Mutating a minibinder against a PemK/MazF family toxin

The target is a type II toxin-antitoxin system PemK/MazF family toxin from Eubacteriales.

Target sequence: MSDFNRGDIVFVENPMQTPHGHVVAGNHPAVVIQNDAGNEHSNNLIIAYITSQLKRLELPTHVVLQWYGGLKKVSVVQTEQLATIDKGDVISVIDHLTDADMARVDRAIIASLGLEVSA

Starting minibinder: MKWEEAERLVAEWQRLRKEIARAFKERYGSPPDSEILRAFLSDPEAQPLIRRYAEVLREIRAQ

Backbone model:
């Protein structure tokens, strides 16, 4: 059984440590996009990073998040910042996206991957 | 030499993006929505492409 669901907002351990282990970013929020439970990569998640820096809000790959108690500030899902992480790097589930925001994130992922096709 | 590596990473990223889009179109063919995206992301044929794409992004970010 999956222990994480699409739309979960999680804190993850810094996946961008320098080789020396200099951890300046610390914990980082992200949205769970895909859980590979039950296959050869069952310990992995695909996530999109969240930032509190409100830059380039016009990008179709960014989704603004408001009113989530697990986030301290208005934040942005950066769907161009996809990563595969180990479930062991998840510190906690801090909130969960509304269905409306998850749909916005899905549309942003579609844009990020270039999946928009002509009808 | 480092410039050549960065060029190769960007080219690989662009190639993977095209390959992902092709795989999606071949399997689904329809305009994407949340349900189709979810099915694609769970597809065993798509998962290796998505993993490689995310890894190349990580390497580009490290530049």
């Amino acid at each position: 059984m999956s222990d994480f669901n699409r739309g979960d907002i999680v804190f993850v351990e810094n996946p961008m440590q320098t080789p020396h282990g200099h951890v300046v970013a610390g914990n980082h929020p992200a949205v769970v996009i895909q859980n590979d439970a039950g296959n050869e990569h069952s310990n992995n998640l695909i996530i999109a990073y969240i930032t509190s820096q409100l830059k380039r809000l016009e990008l179709p790959t960014h989704v603004v998040l408001q009113w989530y108690g697990g986030l301290k500030k208005v934040s942005v899902v950066q769907t161009e910042q996809l990563a595969t992480i180990d479930k062991g790097d998840v510190i906690s589930v801090i909130d969960h996206l509304t269905d409306a925001d998850m749909a916005r994130v899905d549309r942003a992922i579609i844009a990020s991957l270039g999946l928009e096709v002509s009808a | 030499m480092k410039w050549e590596e960065a060029e190769r990473l960007v080219a690989e990223w662009q190639r993977l993006r095209k390959e992902i889009a092709r795989a999606f179109k071949e399997r689904y063919g329809s305009p994407p929505d949340s349900e189709i995206l979810r099915a694609f992301l769970s597809d065993p044929e798509a998962q290796p492409l998505i993993r490689r794409y995310a890894e190349v992004l990580r390497e580009i970010r490290a530049q």

All structures and outcomes described here are computed predictions, not measurements.

The first variant makes two mutations, L37K and Y53F, in the starting design, our initial template. Binder Leu37, on helix 2, rests against the target's Asp106, Ile109 and Ile110, while Tyr53, on helix 3, meets target Leu113. The pair is predicted to reduce affinity sharply, and the binder can no longer be placed reliably. I suspect the cost of putting a charge against two isoleucines, though the mutations were not tested separately.

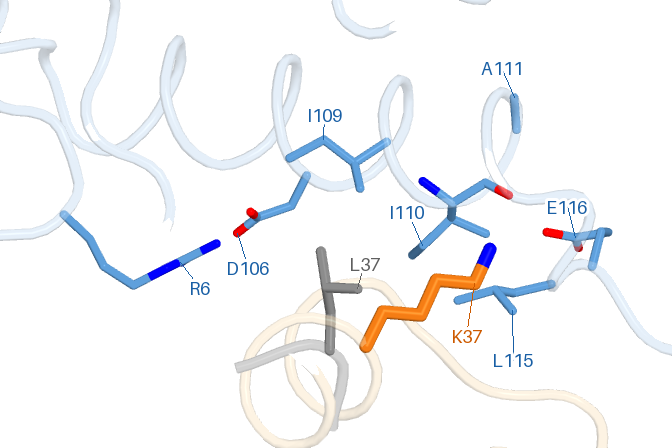
L37K near target Asp106, Ile109 and Ile110, with the variant superimposed on the template's pose, the old side chain gray, the new one orange and target residues blue. Only one of the repeated predictions is pictured each time, with dashes for its possible hydrogen bonds; the text counts only contacts that most of the models share.

P32L changes a binder loop proline that lies against target Ile110 and Leu115. With leucine installed, the design is expected to prove a far inferior binder. No dependable pose emerges. Leucine is hydrophobic too, so what is missing is probably proline's compact shape or its restraint on the backbone.

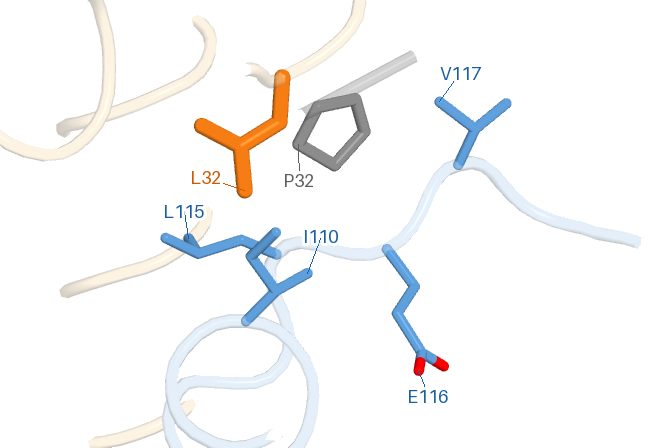
P32L beside target Ile110, Leu115, Glu116 and Val117.

Next come S34D and L57V. Binder Ser34, on helix 2, hydrogen bonds to target Asp106, and Leu57, on helix 3, only grazes target Glu80 and Leu82. On the prediction, I'd call this pair a heavy loss for binding. The docking becomes uncertain. Setting one carboxylate against another is a plausible cause, although the shorter valine may contribute.

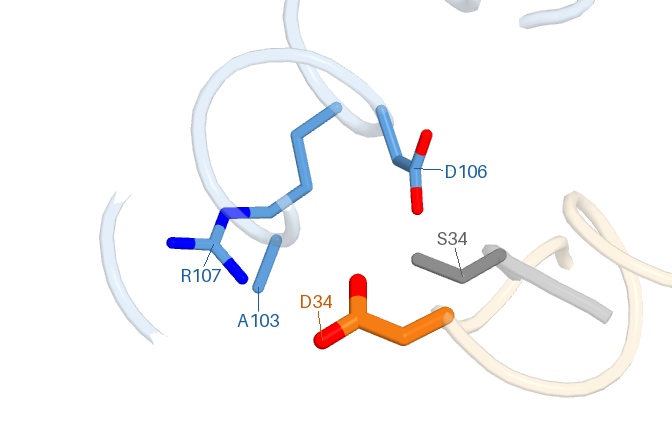
S34D with target Ala103, Asp106 and Arg107.

R51Y replaces a helix 3 arginine that just brushes target Thr84. Following the mutation, the modelled complex shows essentially unchanged binding. The tyrosine settles against target His41 and Thr84, but the extra contact brings no evident benefit, and the starting design remains the template.

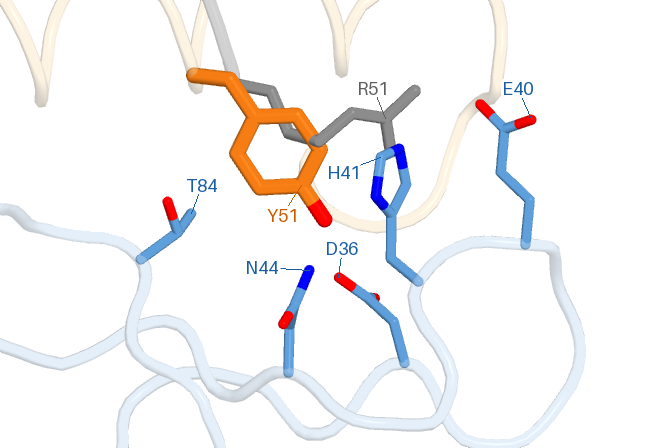
R51Y among target Asp36, His41, Asn44 and Thr84.

Further along helix 3, R61H removes an arginine that leans on target Met16 and hydrogen bonds to target Gln81. The substitution reduces predicted affinity. There is no trustworthy pose to inspect, but histidine is likely too short to reach the same partners.

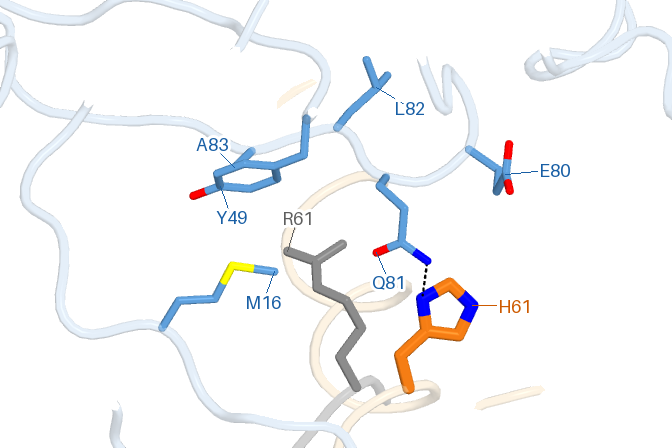
R61H near target Met16, Tyr49 and Gln81.

P32I returns to the loop proline that sits on target Ile110 and Leu115. With isoleucine there, the design is expected to be an inferior binder. Its placement is again unresolved. A second aliphatic replacement falling short suggests that the proline ring itself matters.

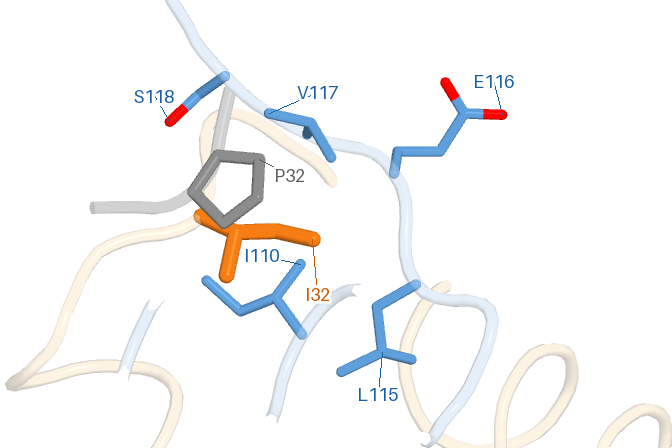
P32I alongside target Ile110, Leu115 and Val117.

L57F puts an aromatic ring in place of the helix 3 leucine that skims target Glu80 and Leu82. I'd call it a winner for predicted binding. Phe57 lies against target Tyr49 and Gln81, and binder Ala54 gains contact with target Thr84. The flat ring seems to cover surface that leucine left open. This variant becomes the template.

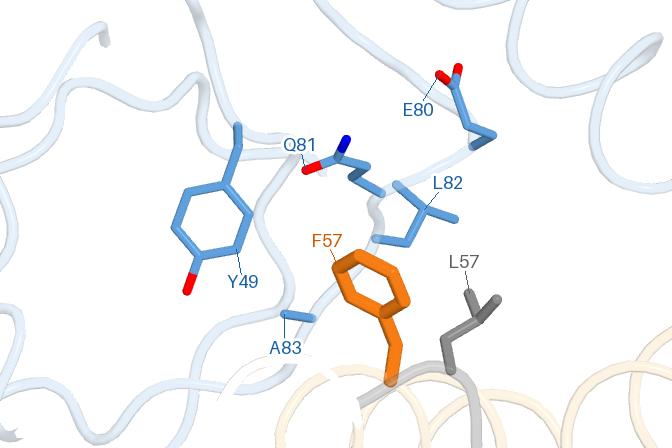
L57F with target Tyr49, Glu80, Gln81 and Leu82.

R61H is now tried on this template, where binder Arg61 rests on target Tyr49 and hydrogen bonds to target Gln81. Following the mutation, the complex shows severely impaired binding in the prediction. His61 finds no consistent partner, binder Phe57 picks up target Glu80, and binder Ala54 loses target Thr84. That supports the idea that position 61 needs arginine's reach.

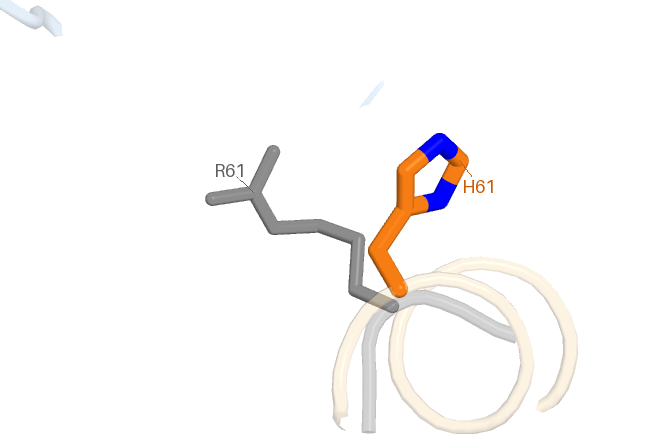
R61H with the template binder superimposed on the new pose and no target residue near enough to draw.

F57W enlarges the binder ring that contacts target Tyr49 and Gln81. The substitution greatly reduces computed affinity. Tryptophan keeps Gln81 but trades Tyr49 for Glu80, and binder Ala54 again parts from target Thr84. Presumably the indole is too large to sit as phenylalanine does.

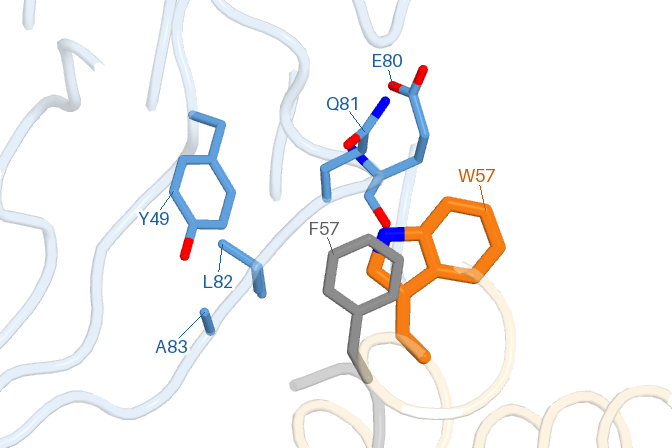
F57W beside target Tyr49, Glu80 and Gln81.

P31M and Q63F alter two binder loop residues with only glancing contacts, Pro31 to target Val117 and Gln63 to target Pro19. With both installed, the binder is predicted to be much inferior. It has no reliable pose, and such light contacts do not explain the loss. Pro31 may help shape its loop, but either mutation could be responsible.

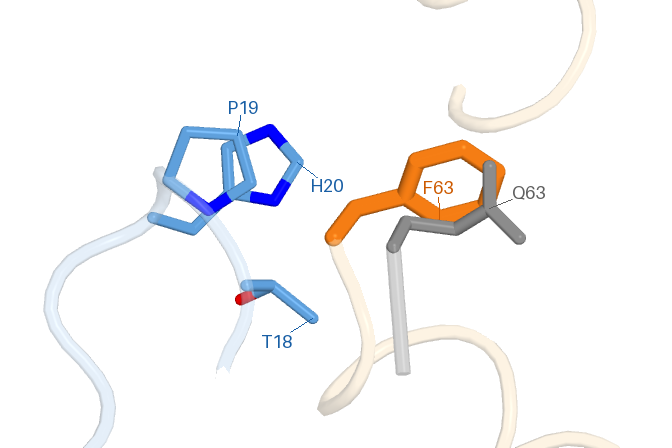
Q63F near target Thr18, Pro19 and His20, with the variant superimposed on the template's pose.

On helix 1, F24W replaces a phenylalanine that presses against target Leu115. I'd call this a big loser for modelled binding. The complex is too uncertain to read contacts from, but the wider ring may crowd Leu115 or the neighbouring binder side chains.

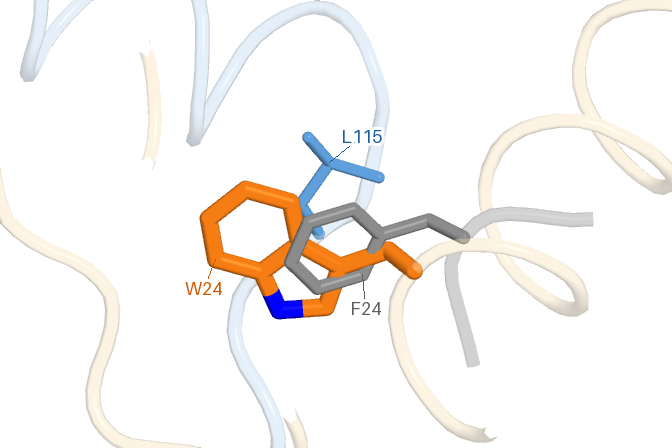
F24W next to target Leu115.

Another variant combines F24Y, at that same contact with target Leu115, and K2R, at an N-terminal residue with no lasting target contact. Following these mutations, predicted binding is about the same. Tyr24 still meets Leu115, and Arg2 remains unengaged. The site apparently tolerates an added hydroxyl better than a second ring. Neither mutation is carried forward.

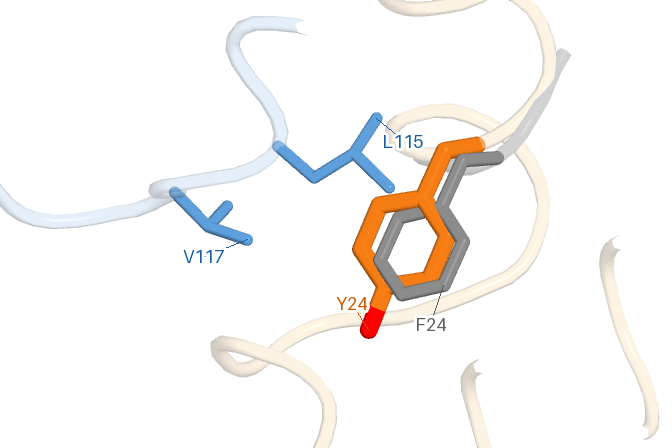
F24Y with target Leu115 and Val117.

P32L is repeated with Phe57 present, the binder proline still lying on target Ile110 and Leu115. The substitution again lowers predicted affinity steeply and leaves no convincing pose. Better packing on helix 3 does not seem to compensate for disturbing this loop.

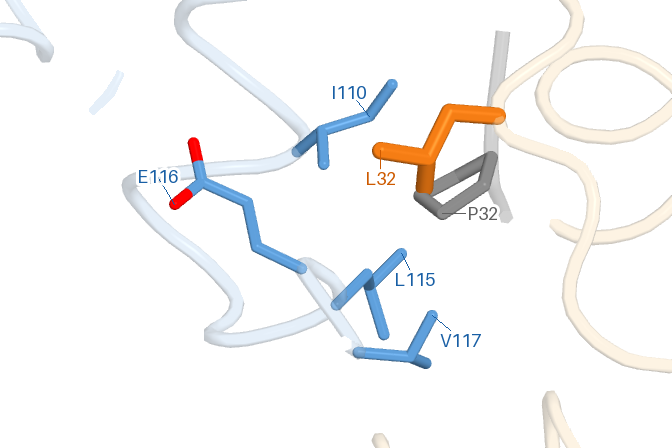
P32L in the Phe57 template, near target Ile110, Leu115 and Val117.

R17H and R58F remove two binder arginines. Arg17, on helix 1, hydrogen bonds to the backbone of target Ala111 and Ser112 and touches Leu113. Arg58, on helix 3, bonds to the backbone of target Thr84 and forms a salt bridge with Asp89. With both replaced, the design is expected to be a far poorer binder. Its position on the target is undetermined. Phenylalanine cannot supply Arg58's polar bonds and histidine may not span Arg17's distance, but I can't divide the blame.

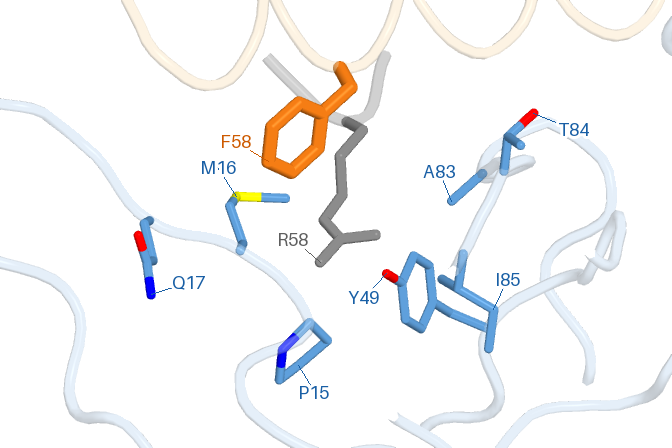
R58F among target Met16, Tyr49, Thr84 and Ile85.

I50T changes a helix 3 isoleucine in marginal contact with target Ile46. I'd call it a major loss for predicted binding. No credible pose results, which so faint a contact hardly explains. Perhaps Ile50 supports the binder's own hydrophobic packing in a way the smaller, polar threonine cannot.

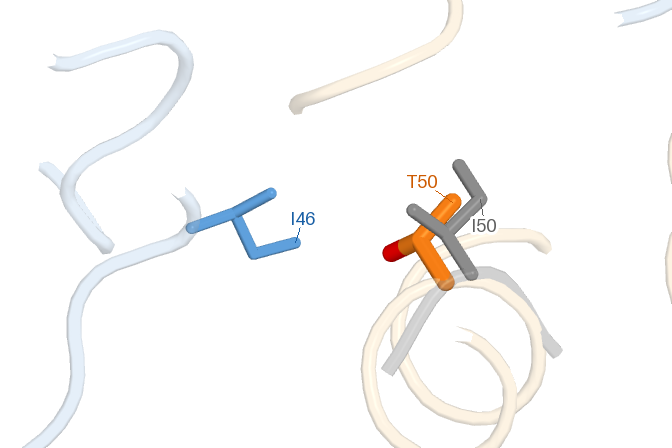
I50T near target Ile46, with the variant superimposed on the template's pose.

R17K swaps one positive side chain for another where binder Arg17 bonds to the backbone of target Ala111 and Ser112 and lies along Leu113. The substitution enhances predicted affinity. Lysine keeps the Ser112 bond and the Leu113 contact while giving up Ala111, so the contacts alone do not account for the gain; its slimmer tip may simply fit more easily. R17K joins L57F in the template.

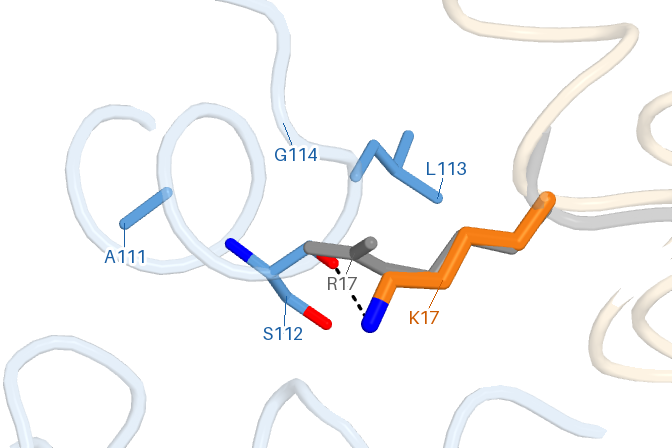
R17K beside target Ala111, Ser112, Leu113 and Gly114.

A23L is then paired with R51Y. Binder Ala23, on helix 1, has no regular target partner, while Arg51 in this template forms a salt bridge with target Asp36 and a hydrogen bond with His41. Following the two mutations, the modelled complex shows improved binding. Tyr51 hydrogen bonds to target Asp36 and nestles against His41, Ile46 and Thr84, whereas Leu23 stays off the interface. Binder Ser30 also gains contact with target Val117, and binder Gln47 a hydrogen bond to target Asn39. It is tempting to credit the tyrosine, but R51Y alone was neutral earlier, so the changed template or an indirect effect of Leu23 may matter. Both mutations enter the template.

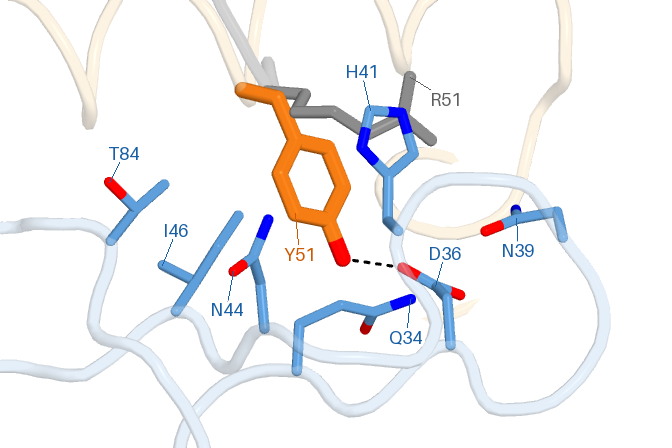
R51Y surrounded by target Asp36, His41, Ile46 and Thr84.

A54M lengthens a helix 3 alanine that is tucked against target Ile46, Ala83 and Thr84, with a main-chain hydrogen bond to Thr84. With methionine installed, the binder is predicted to be far inferior. The pose moves, and Met54 meets target Leu82 and Ala83. Distant links also break, between binder Ser30, Leu41 and Gln47 and target Val117, Gln34 and Asn39 respectively, the latter two being hydrogen bonds. The longer side chain probably wedges the surfaces apart.

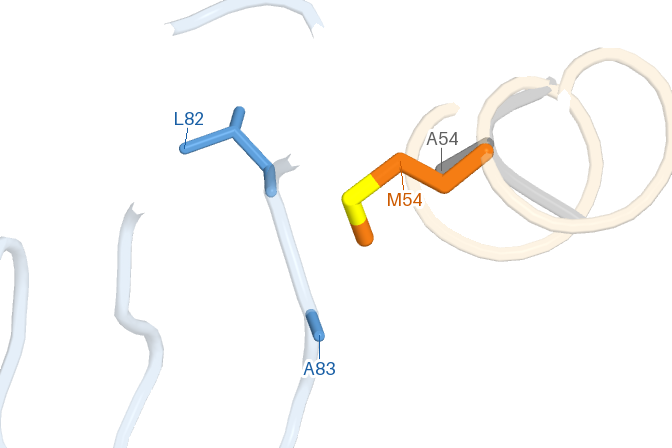
A54M near target Leu82 and Ala83, with the template binder superimposed on the new pose.

K17P and F57M arrive together. Binder Lys17 engages target Ser112 and Leu113, and binder Phe57 now covers target Tyr49, Gln81, Leu82 and Ala83. I'd call the pair a severe loss for computed binding. Pro17 scarcely reaches Leu113, and Met57 rests on Glu80 and Leu82. Binder Pro32 gains target Glu116, but Ser30 loses target Val117, Tyr53 loses target Leu82, and Arg58 loses its salt bridge to target Asp89. Proline cannot donate lysine's hydrogen bond and may distort helix 1, while methionine lacks the flat ring, so both could contribute.

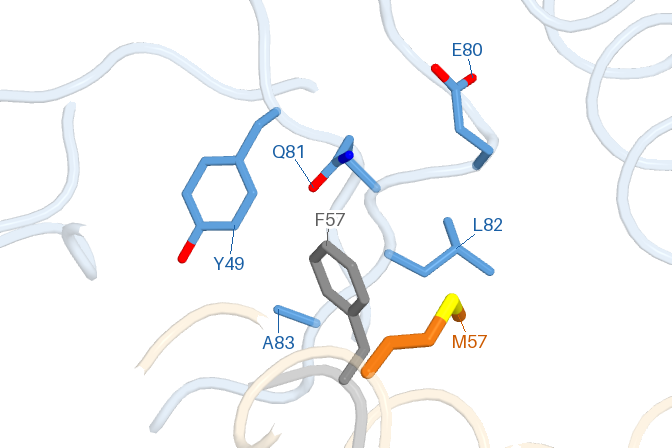
F57M with target Tyr49, Glu80, Gln81, Leu82 and Ala83.

The best design overall carries R17K, A23L, R51Y and L57F. It is predicted to bind far better than the starting design, and its interface is modelled with confidence.

Final sequence: MKWEEAERLVAEWQRLKKEIARLFKERYGSPPDSEILRAFLSDPEAQPLIYRYAEVFREIRAQ

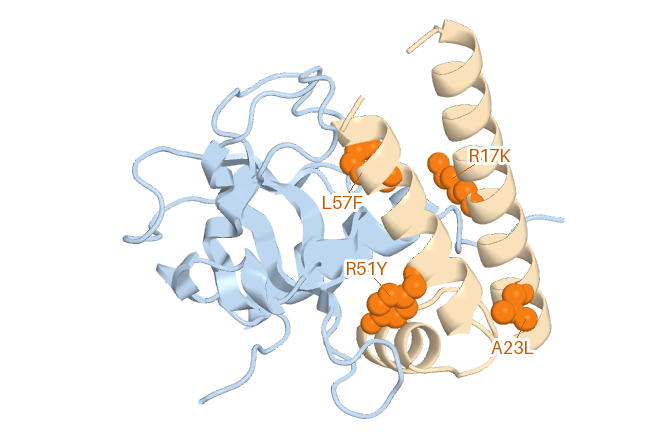
The whole final complex, with the target pale blue, the binder pale orange and the side chains that differ from the start as orange spheres.

The predictions favor a binder that covers two regions of this target. The first is the largely hydrophobic stretch of target Ile109, Ile110, Leu113 and Leu115. Here the binder does best with a single aromatic ring at 24, proline at 32, and lysine at 17 to reach the backbone of target Ser112. Hydrophobic Leu37, and Ser34 as a neutral partner for target Asp106, also look worth keeping, though each was changed only within a pair.

The second region, around target Ile46, Tyr49 and Gln81 to Thr84, receives binder helix 3. It favors phenylalanine at 57 over leucine or tryptophan, a small residue such as alanine at 54, isoleucine over threonine at 50, and the long reach of arginine at 61. Binder Arg58 facing target Asp89, and Tyr51 facing target Asp36 and His41 with Leu23 also present, are favored on less direct evidence. The predictions argue against extra bulk at binder position 54, tryptophan at 24 or 57, replacing Pro32 and shortening Arg61, and probably also against new charges at 34 or 37 and proline within helix 1.